# Fitting a nanobody to a mixed hydrophobic and acidic surface

How do you cover hydrophobic side chains without stranding the polar groups beside them? That was the problem at this site on a putative Se/S carrier protein-like domain-containing protein from Helicobacter, where aliphatic residues lay among carboxylates, amides and exposed backbone. All structures and binding effects here were computed, and none was tested experimentally.

Target sequence: MAKPNIEGYVLVYTTSSAFESESILQNLGIPIKLVPTPREFSSDCGIAIWFQCEDETVIKDTLDSANIEYEIAKK

Starting nanobody: EVQLVESGGGVVQPGGSLRLSCAASGFTFSDYGMYWYRQAAGIERELIASITPDGRAYYADSVKGRFTISRDNSENTMYLQMNSLRAEDTGLYYCVKGGGYYSPGSREPKVWGQGTLVTVSS

Structure prediction before any mutation:
Amino acid sequence: MAKPNIEGYVLVYTTSSAFESESILQNLGIPIKLVPTPREFSSDCGIAIWFQCEDETVIKDTLDSANIEYEIAKK
Amino acid sequence: EVQLVESGGGVVQPGGSLRLSCAASGFTFSDYGMYWYRQAAGIERELIASITPDGRAYYADSVKGRFTISRDNSENTMYLQMNSLRAEDTGLYYCVKGGGYYSPGSREPKVWGQGTLVTVSS
């Protein structure tokens, strides 16, 4: 039986976007961590932002409002 | 003990405006990100706006351009100005305290207020 997704990754195109996203999300108190991009996903910068799927909506709305280009990948 | 008390909800016609307030106590308000969530009957609650300790605001697409979140750290109060209200904005509106600045290995749960009811009907 497939398990539901409980965590995900923000994939960005530049390292500056990764650090900007980290700063904003940390200031909102959202549990995240910069991690190497998991091998099953591709990323231009090799750094991804790990997050818990319960926070997906706040993360997407935040990054959209900040005009940060990103993709969401889930395991 | 953390307390969040929402006020300002009510009944309003489409196109109208309301201003919600959230009075916060029991924590250092200026250190925390804050949120507004809403919940219509039978639907999962929806994040609609968030604001960092220093006042940077972020919005869901459904409210962008119509709602404005703000905070007054000297008064321990967060606000939601709601303009151009629509029937789909009807719901229970919650003030939510975020965790403090997140770092790996520390995690604070969100704290929720009781909610204030907003009804938009013609």

Numbering runs sequentially along each chain rather than following an antibody scheme. Every replacement was made in the binder, on the best design so far, called the parent.

## Candidate 1

Gly98Ser, Gly99Ala and Tyr102Pro changed CDR3. Both glycines grazed target Leu28, while Tyr102 lay along target Gly29 to Ile32 and shared a backbone hydrogen bond with target Gln26. Modeling suggested that the binder lost much of its affinity. No reliable pose emerged, but proline lacks both an aromatic ring and a backbone NH, so it may have undone contacts this parent needed.

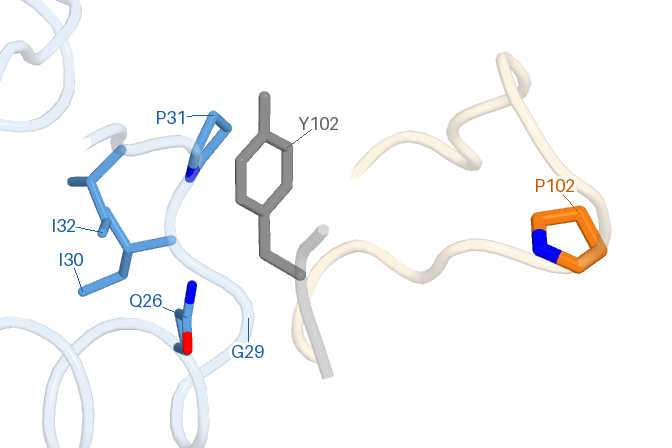
Tyr102Pro is overlaid on the parent's pose near target Gln26 and Gly29 to Ile32, with the old side chain gray, the new orange and the target blue. Only one of the repeated predictions is pictured each time, with dashes for its possible hydrogen bonds; the text counts only contacts that most of the models share.

## Candidate 2

Gly33Ala in CDR1 accompanied Gly100Gln and Ser103Gly in CDR3. Gly33 brushed target Asn27 and Leu28, Gly100 brushed target Gln26 and Gly29, and Ser103 had no lasting contact. What the trio did, basically, was sharply reduce predicted binding. Its placement was uncertain, and such faint original contacts did not explain the loss.

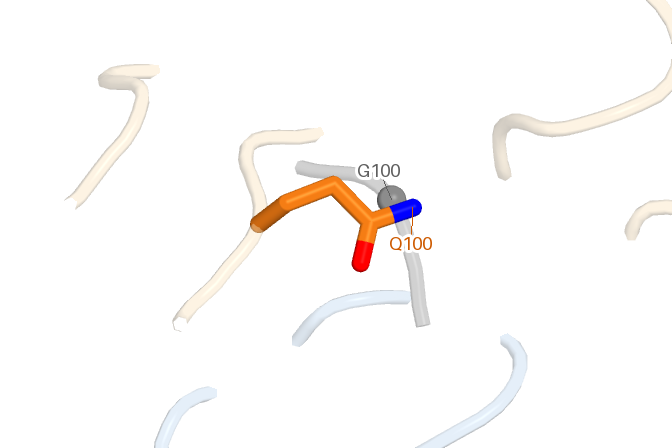
Gly100Gln is overlaid on the parent's pose, with no target residue near enough to draw.

## Candidate 3

Gly33Ala, Gly99Ala and Gly100Gln replaced glycines that skimmed the target between Gln26 and Gly29. Basically, they pushed modeled binding far downward, leaving no dependable pose. Losing several flexible residues may have strained the loops in this parent.

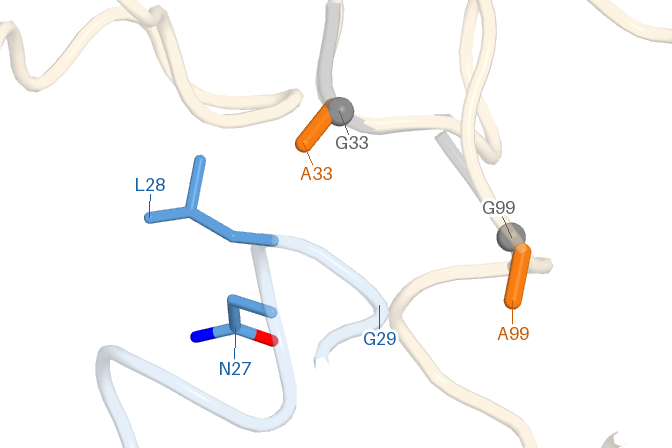
Gly99Ala and Gly33Ala are superimposed on the parent's pose beside target Asn27, Leu28 and Gly29.

## Candidate 4

This candidate combined Gly33Asp, Ile51Ala, Tyr58His and Pro104Tyr. Tyr58 in CDR2 rested against target Ile24, Thr62, Ser65 and Ala66, Pro104 met target Lys33, and the other two grazed target Leu28. Against the target, this form was predicted to perform worse than the parent. Its contacts were unresolved, though the smaller, more polar histidine plausibly covered the helical patch less well.

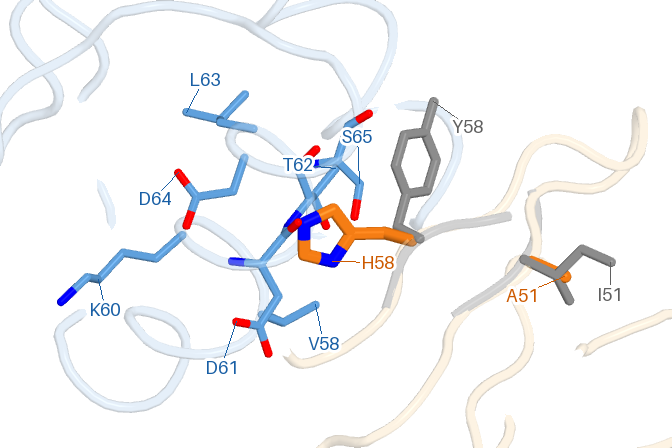
Tyr58His and Ile51Ala are overlaid on the parent's pose near target Val58, Thr62 and Ser65.

## Candidate 5

Tyr35Val came with Thr52Tyr, Pro53Asn and Tyr58Leu. Tyr35 in CDR1 hydrogen-bonded to the backbone of target Leu28, Thr52 and Pro53 leaned on target Asn27, and Tyr58 covered the helical patch. According to the prediction, the variant bound far worse than the parent. It could not be placed reliably; losing both tyrosines' reach and hydroxyls was one possible cause.

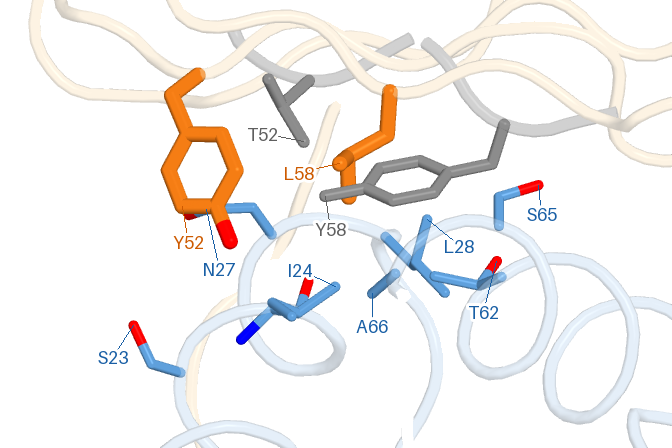
Tyr58Leu and Thr52Tyr appear with target Ile24, Asn27, Leu28 and Thr62.

## Candidate 6

The replacements were Ser50Asp, Arg56Ser, Tyr58Phe and Tyr101Leu. In CDR2, Ser50 sat against target Leu28, Arg56 brushed target Ile24 and Asn27, and Tyr58 covered the helices; Tyr101 hydrogen-bonded to target Gln26. The set was a large loss for computed binding. The pose was unclear, but a carboxylate pressed against leucine would probably be costly to desolvate.

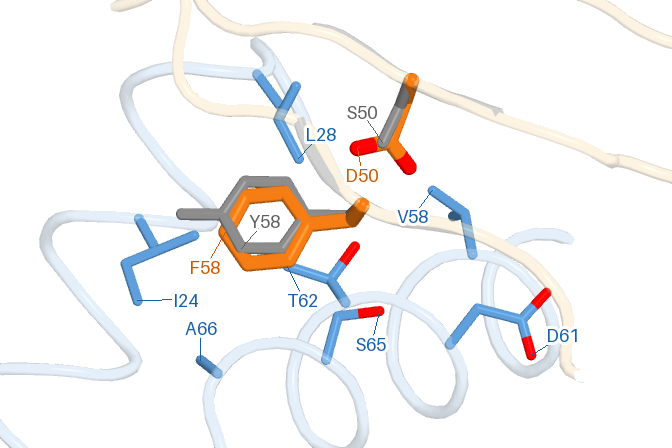
Tyr58Phe and Ser50Asp are laid over the parent's pose near target Ile24, Leu28 and Ser65.

## Candidate 7

Gly98Ser, Gly100Gln and Tyr102Pro replaced two lightly contacting glycines and the tyrosine lying along target Gly29 to Ile32. Modeling suggested that, upon these replacements, affinity fell steeply. No convincing complex formed, and as in candidate 1, this parent may have depended on that ring.

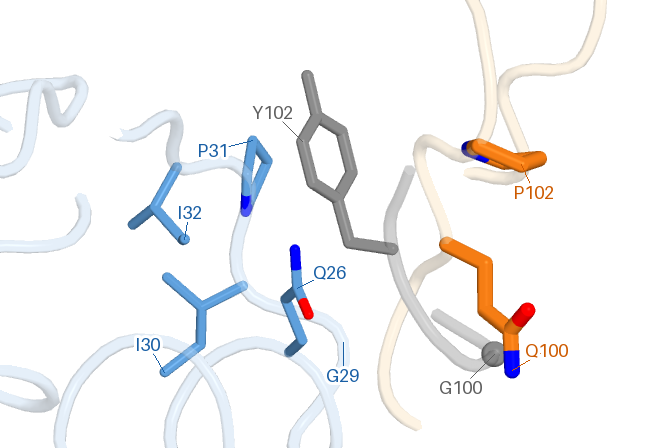
Tyr102Pro and Gly100Gln are overlaid on the parent's pose beside target Gln26, Gly29 and Pro31.

## Candidate 8

Tyr35Arg joined Ile51Val, Arg56Lys and Pro104Val. Tyr35 bonded to the target's Leu28 backbone and Pro104 met target Lys33, while Ile51 and Arg56 made only glancing contact. What these did was greatly reduce expected binding. The geometry stayed uncertain, though arginine may have put an unpaired charge beside hydrophobic target residues.

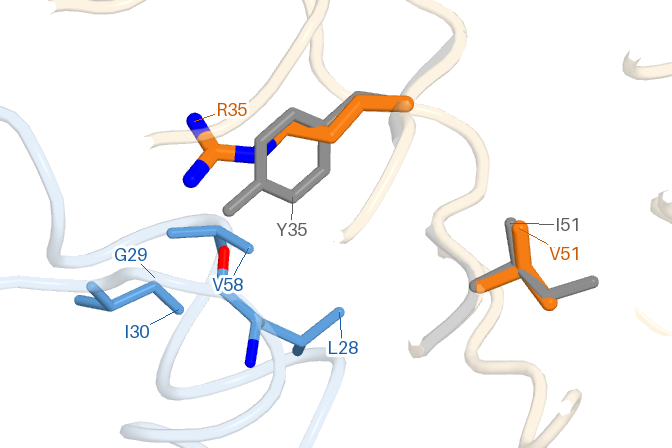
Tyr35Arg and Ile51Val are superimposed on the parent's pose near target Leu28, Ile30 and Val58.

## Candidate 9

Gly100Gln, Pro104Val and Arg107Asn all lay in CDR3. Arg107, the best connected of the old residues, rested on target Pro31, hydrogen-bonded to target Gln52 and formed a salt bridge with target Glu54. The replacements pushed predicted binding downward. No trustworthy pose resulted, and short, neutral asparagine presumably could not stand in for arginine.

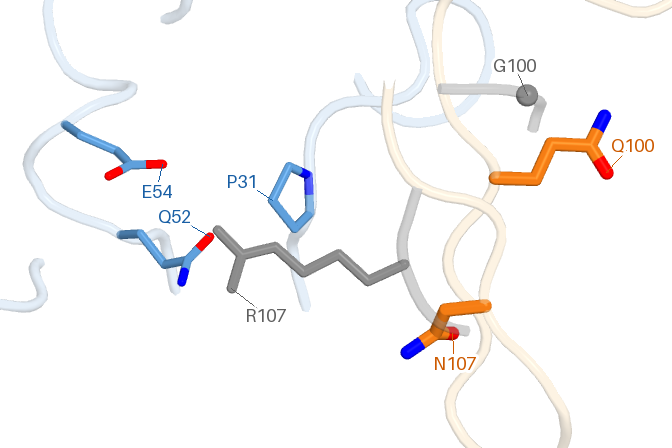
Arg107Asn and Gly100Gln appear with target Pro31, Gln52 and Glu54.

## Candidate 10

Ser50Phe, Thr52Phe, Pro53Leu and Gly99Leu enlarged small residues facing target Asn27 to Gly29. In the model, this form performed far worse than the parent and had no clear placement. The added bulk probably crowded the end of the target helix.

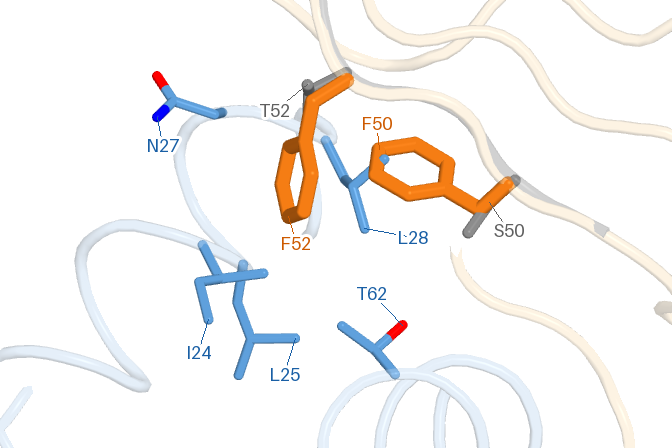
Thr52Phe and Ser50Phe are overlaid on the parent's pose near target Ile24, Asn27 and Leu28.

## Candidate 11

Tyr35Trp, Tyr58Leu and Gly99Gln replaced, respectively, the hydrogen-bond partner of target Leu28, the ring covering the helices and a glycine skimming target Leu28 and Gly29. The variant was predicted to bind far worse than the parent. Its contacts were undefined, but together with candidates 5 and 8, it hinted that position 35 needed tyrosine's particular shape and hydroxyl.

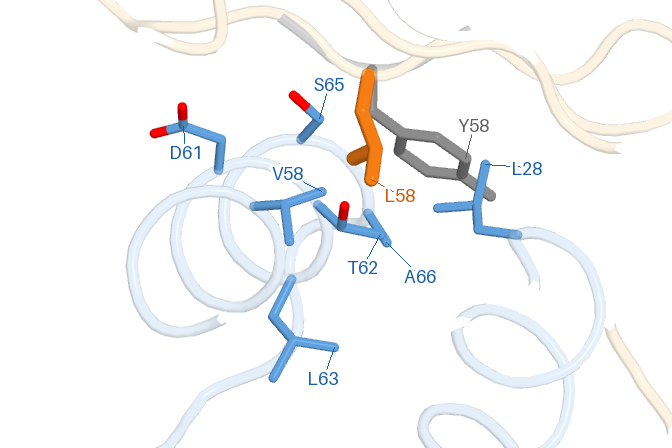
Tyr58Leu is laid over the parent's pose near target Thr62, Ser65 and Ala66.

## Candidate 12

This candidate carried Arg56Met, Gly98Val, Tyr101Thr and Arg107Gln. Arg56 and Gly98 made marginal contact, whereas Tyr101 bonded to target Gln26, and Arg107 to target Gln52 and Glu54. The combination was a heavy loss for modeled binding. Without a dependable pose the cause was unclear, although neutralizing position 107 was again a suspect.

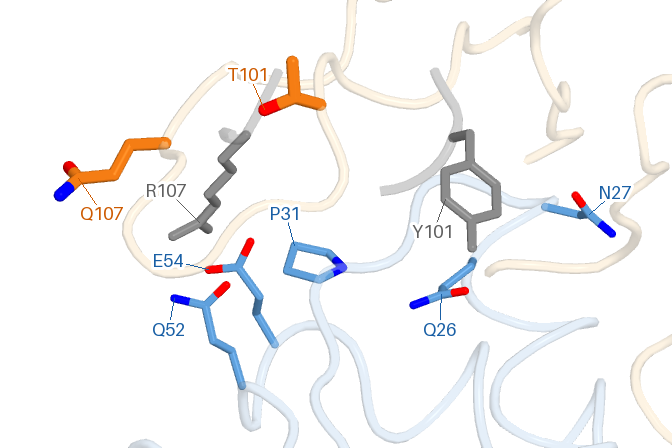
Arg107Gln and Tyr101Thr are overlaid on the parent's pose beside target Gln26, Gln52 and Glu54.

## Candidate 13

Gly33Ala and Gly100Gln came with Lys110Tyr in CDR3. The glycines skimmed target Gln26 to Gly29, and Lys110 formed a salt bridge with target Asp55. Modeling suggested that the binder gained a great deal of affinity, and this became the parent.

Tyr110 hydrogen-bonded to target Asp55 and lay against both it and target Val58. Gln100 made a backbone-to-backbone hydrogen bond with target Gly29, while Ala33 stayed peripheral. The pose shifted, bringing framework Tyr37 into a hydrogen bond and Arg45 into a salt bridge with target Asp61. Some packing was lost, including binder Leu47 against target Val58.

Tyrosine probably suited a spot where a carboxylate adjoined a hydrophobic side chain. The other two replacements had appeared in candidates 2 and 3, which pointed toward Lys110Tyr, but it was never tried alone.

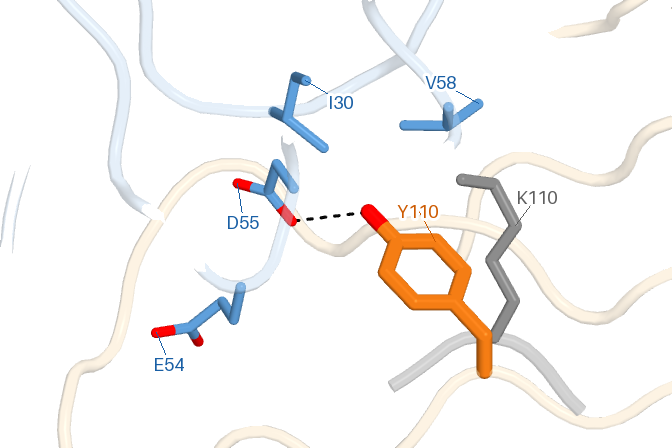
Lys110Tyr appears near target Asp55 and Val58, with the old binder overlaid on the new pose.

## Candidate 14

Gly98Ser, Gly99Ala, Tyr101Lys and Tyr102Pro were made on the new parent. Here Gly98 and Tyr102 had no lasting contact, Gly99 grazed target Leu28 to Ile30, and Tyr101 shared a backbone hydrogen bond with target Gly29. What they did, basically, was boost predicted binding, and all four were carried forward.

The new residues made only light contact: Ser98 with target Leu28, Ala99 with target Asp55, and Lys101 and Pro102 with target Gly29. Elsewhere, target Ser65 gained hydrogen bonds to binder Tyr58 and the binder's Asp61 backbone, plus contact with binder Ala60, but lost its bond to binder Leu47. Tyr110 also lost its packing against target Asp55.

The benefit may have come indirectly, through loop shape. Three of these replacements had fared badly in candidate 1, perhaps because Tyr102 was then still part of the interface.

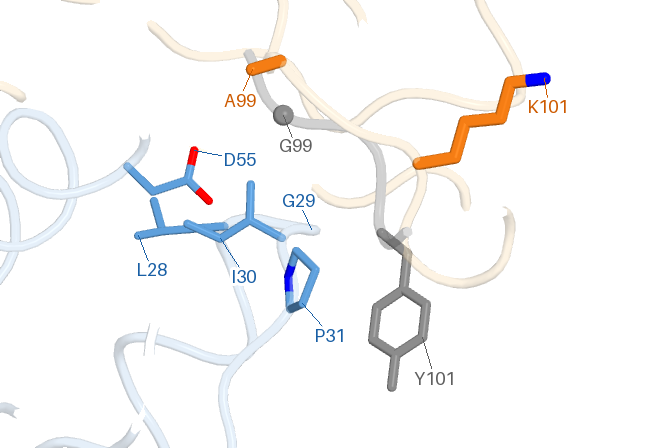
Tyr101Lys and Gly99Ala appear with target Leu28 to Pro31 and Asp55.

## Candidate 15

Ser50Arg, Arg56Tyr, Tyr58Val and Arg107Lys came next. Ser50 and Arg56 now hydrogen-bonded to target Asn27, Tyr58 covered the helices and bonded to target Ser65, and Arg107 engaged target Gln52, Glu54 and Asp55. The set pushed computed binding far downward, with no reliable pose. It probably dismantled several hydrogen bonds, even though lysine kept the charge at 107.

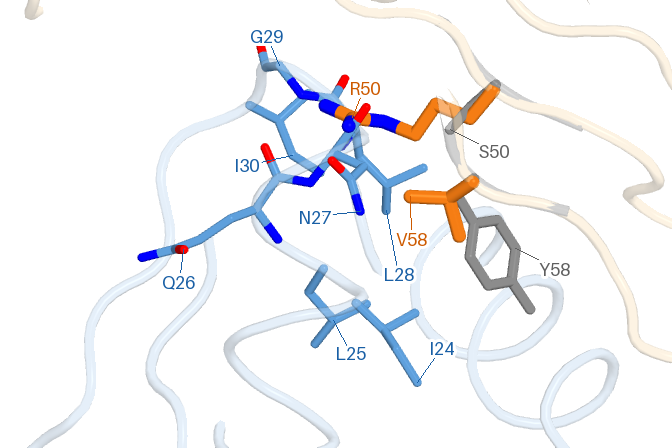
Tyr58Val and Ser50Arg are overlaid on the parent's pose beside target Ile24 to Ile30.

## Candidate 16

This candidate combined Ser50Phe, Ala99Tyr, Pro102His and Arg107His. Ser50 bonded to the target's Asn27 backbone, Arg107 paired with target Asp55, and Ala99 and Pro102 made slight contact. This form was predicted to perform far worse than the parent. Its placement was unresolved; crowding at 50 and 99 and a lost salt bridge were plausible reasons.

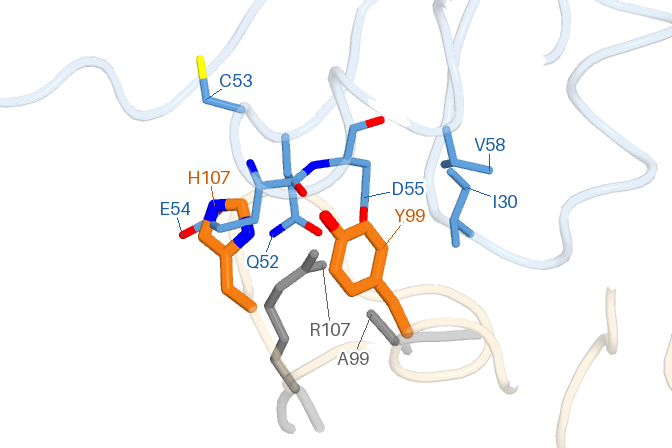
Arg107His and Ala99Tyr are superimposed on the parent's pose near target Gln52, Glu54 and Asp55.

## What this target wants

Candidate 14 was best overall, with far better predicted binding than the start. It carried Gly33Ala, Gly98Ser, Gly99Ala, Gly100Gln, Tyr101Lys, Tyr102Pro and Lys110Tyr, and its interface was modeled with confidence.

Final sequence: EVQLVESGGGVVQPGGSLRLSCAASGFTFSDYAMYWYRQAAGIERELIASITPDGRAYYADSVKGRFTISRDNSENTMYLQMNSLRAEDTGLYYCVKSAQKPSPGSREPYVWGQGTLVTVSS

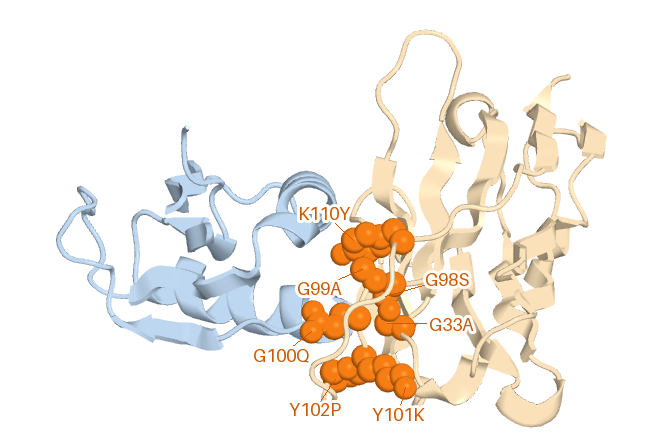
The whole final complex shows the target in pale blue, the binder in pale orange and the replaced side chains as orange spheres.

Because replacements always came in groups, preferences at single positions remained inferences. The predictions favored tyrosines at binder positions 35, 58 and 110, each combining packing with a hydrogen bond, to target Leu28, Ser65 and Asp55 respectively. They also favored Arg107 beside the target's acidic Glu54 and Asp55, framework Tyr37 and Arg45 facing target Asp61, and Gln100 against target Pro31. Around target Asn27, they favored small polar residues at 50 and 52, supported by Arg56.

They argued against bulk or charge at 50, removing the tyrosines at 35 and 58, and replacing Arg107. Changes at 98 to 102 were favored only in designs carrying Tyr110, so a loop replacement rejected on one parent could be worth retrying after the pose had moved.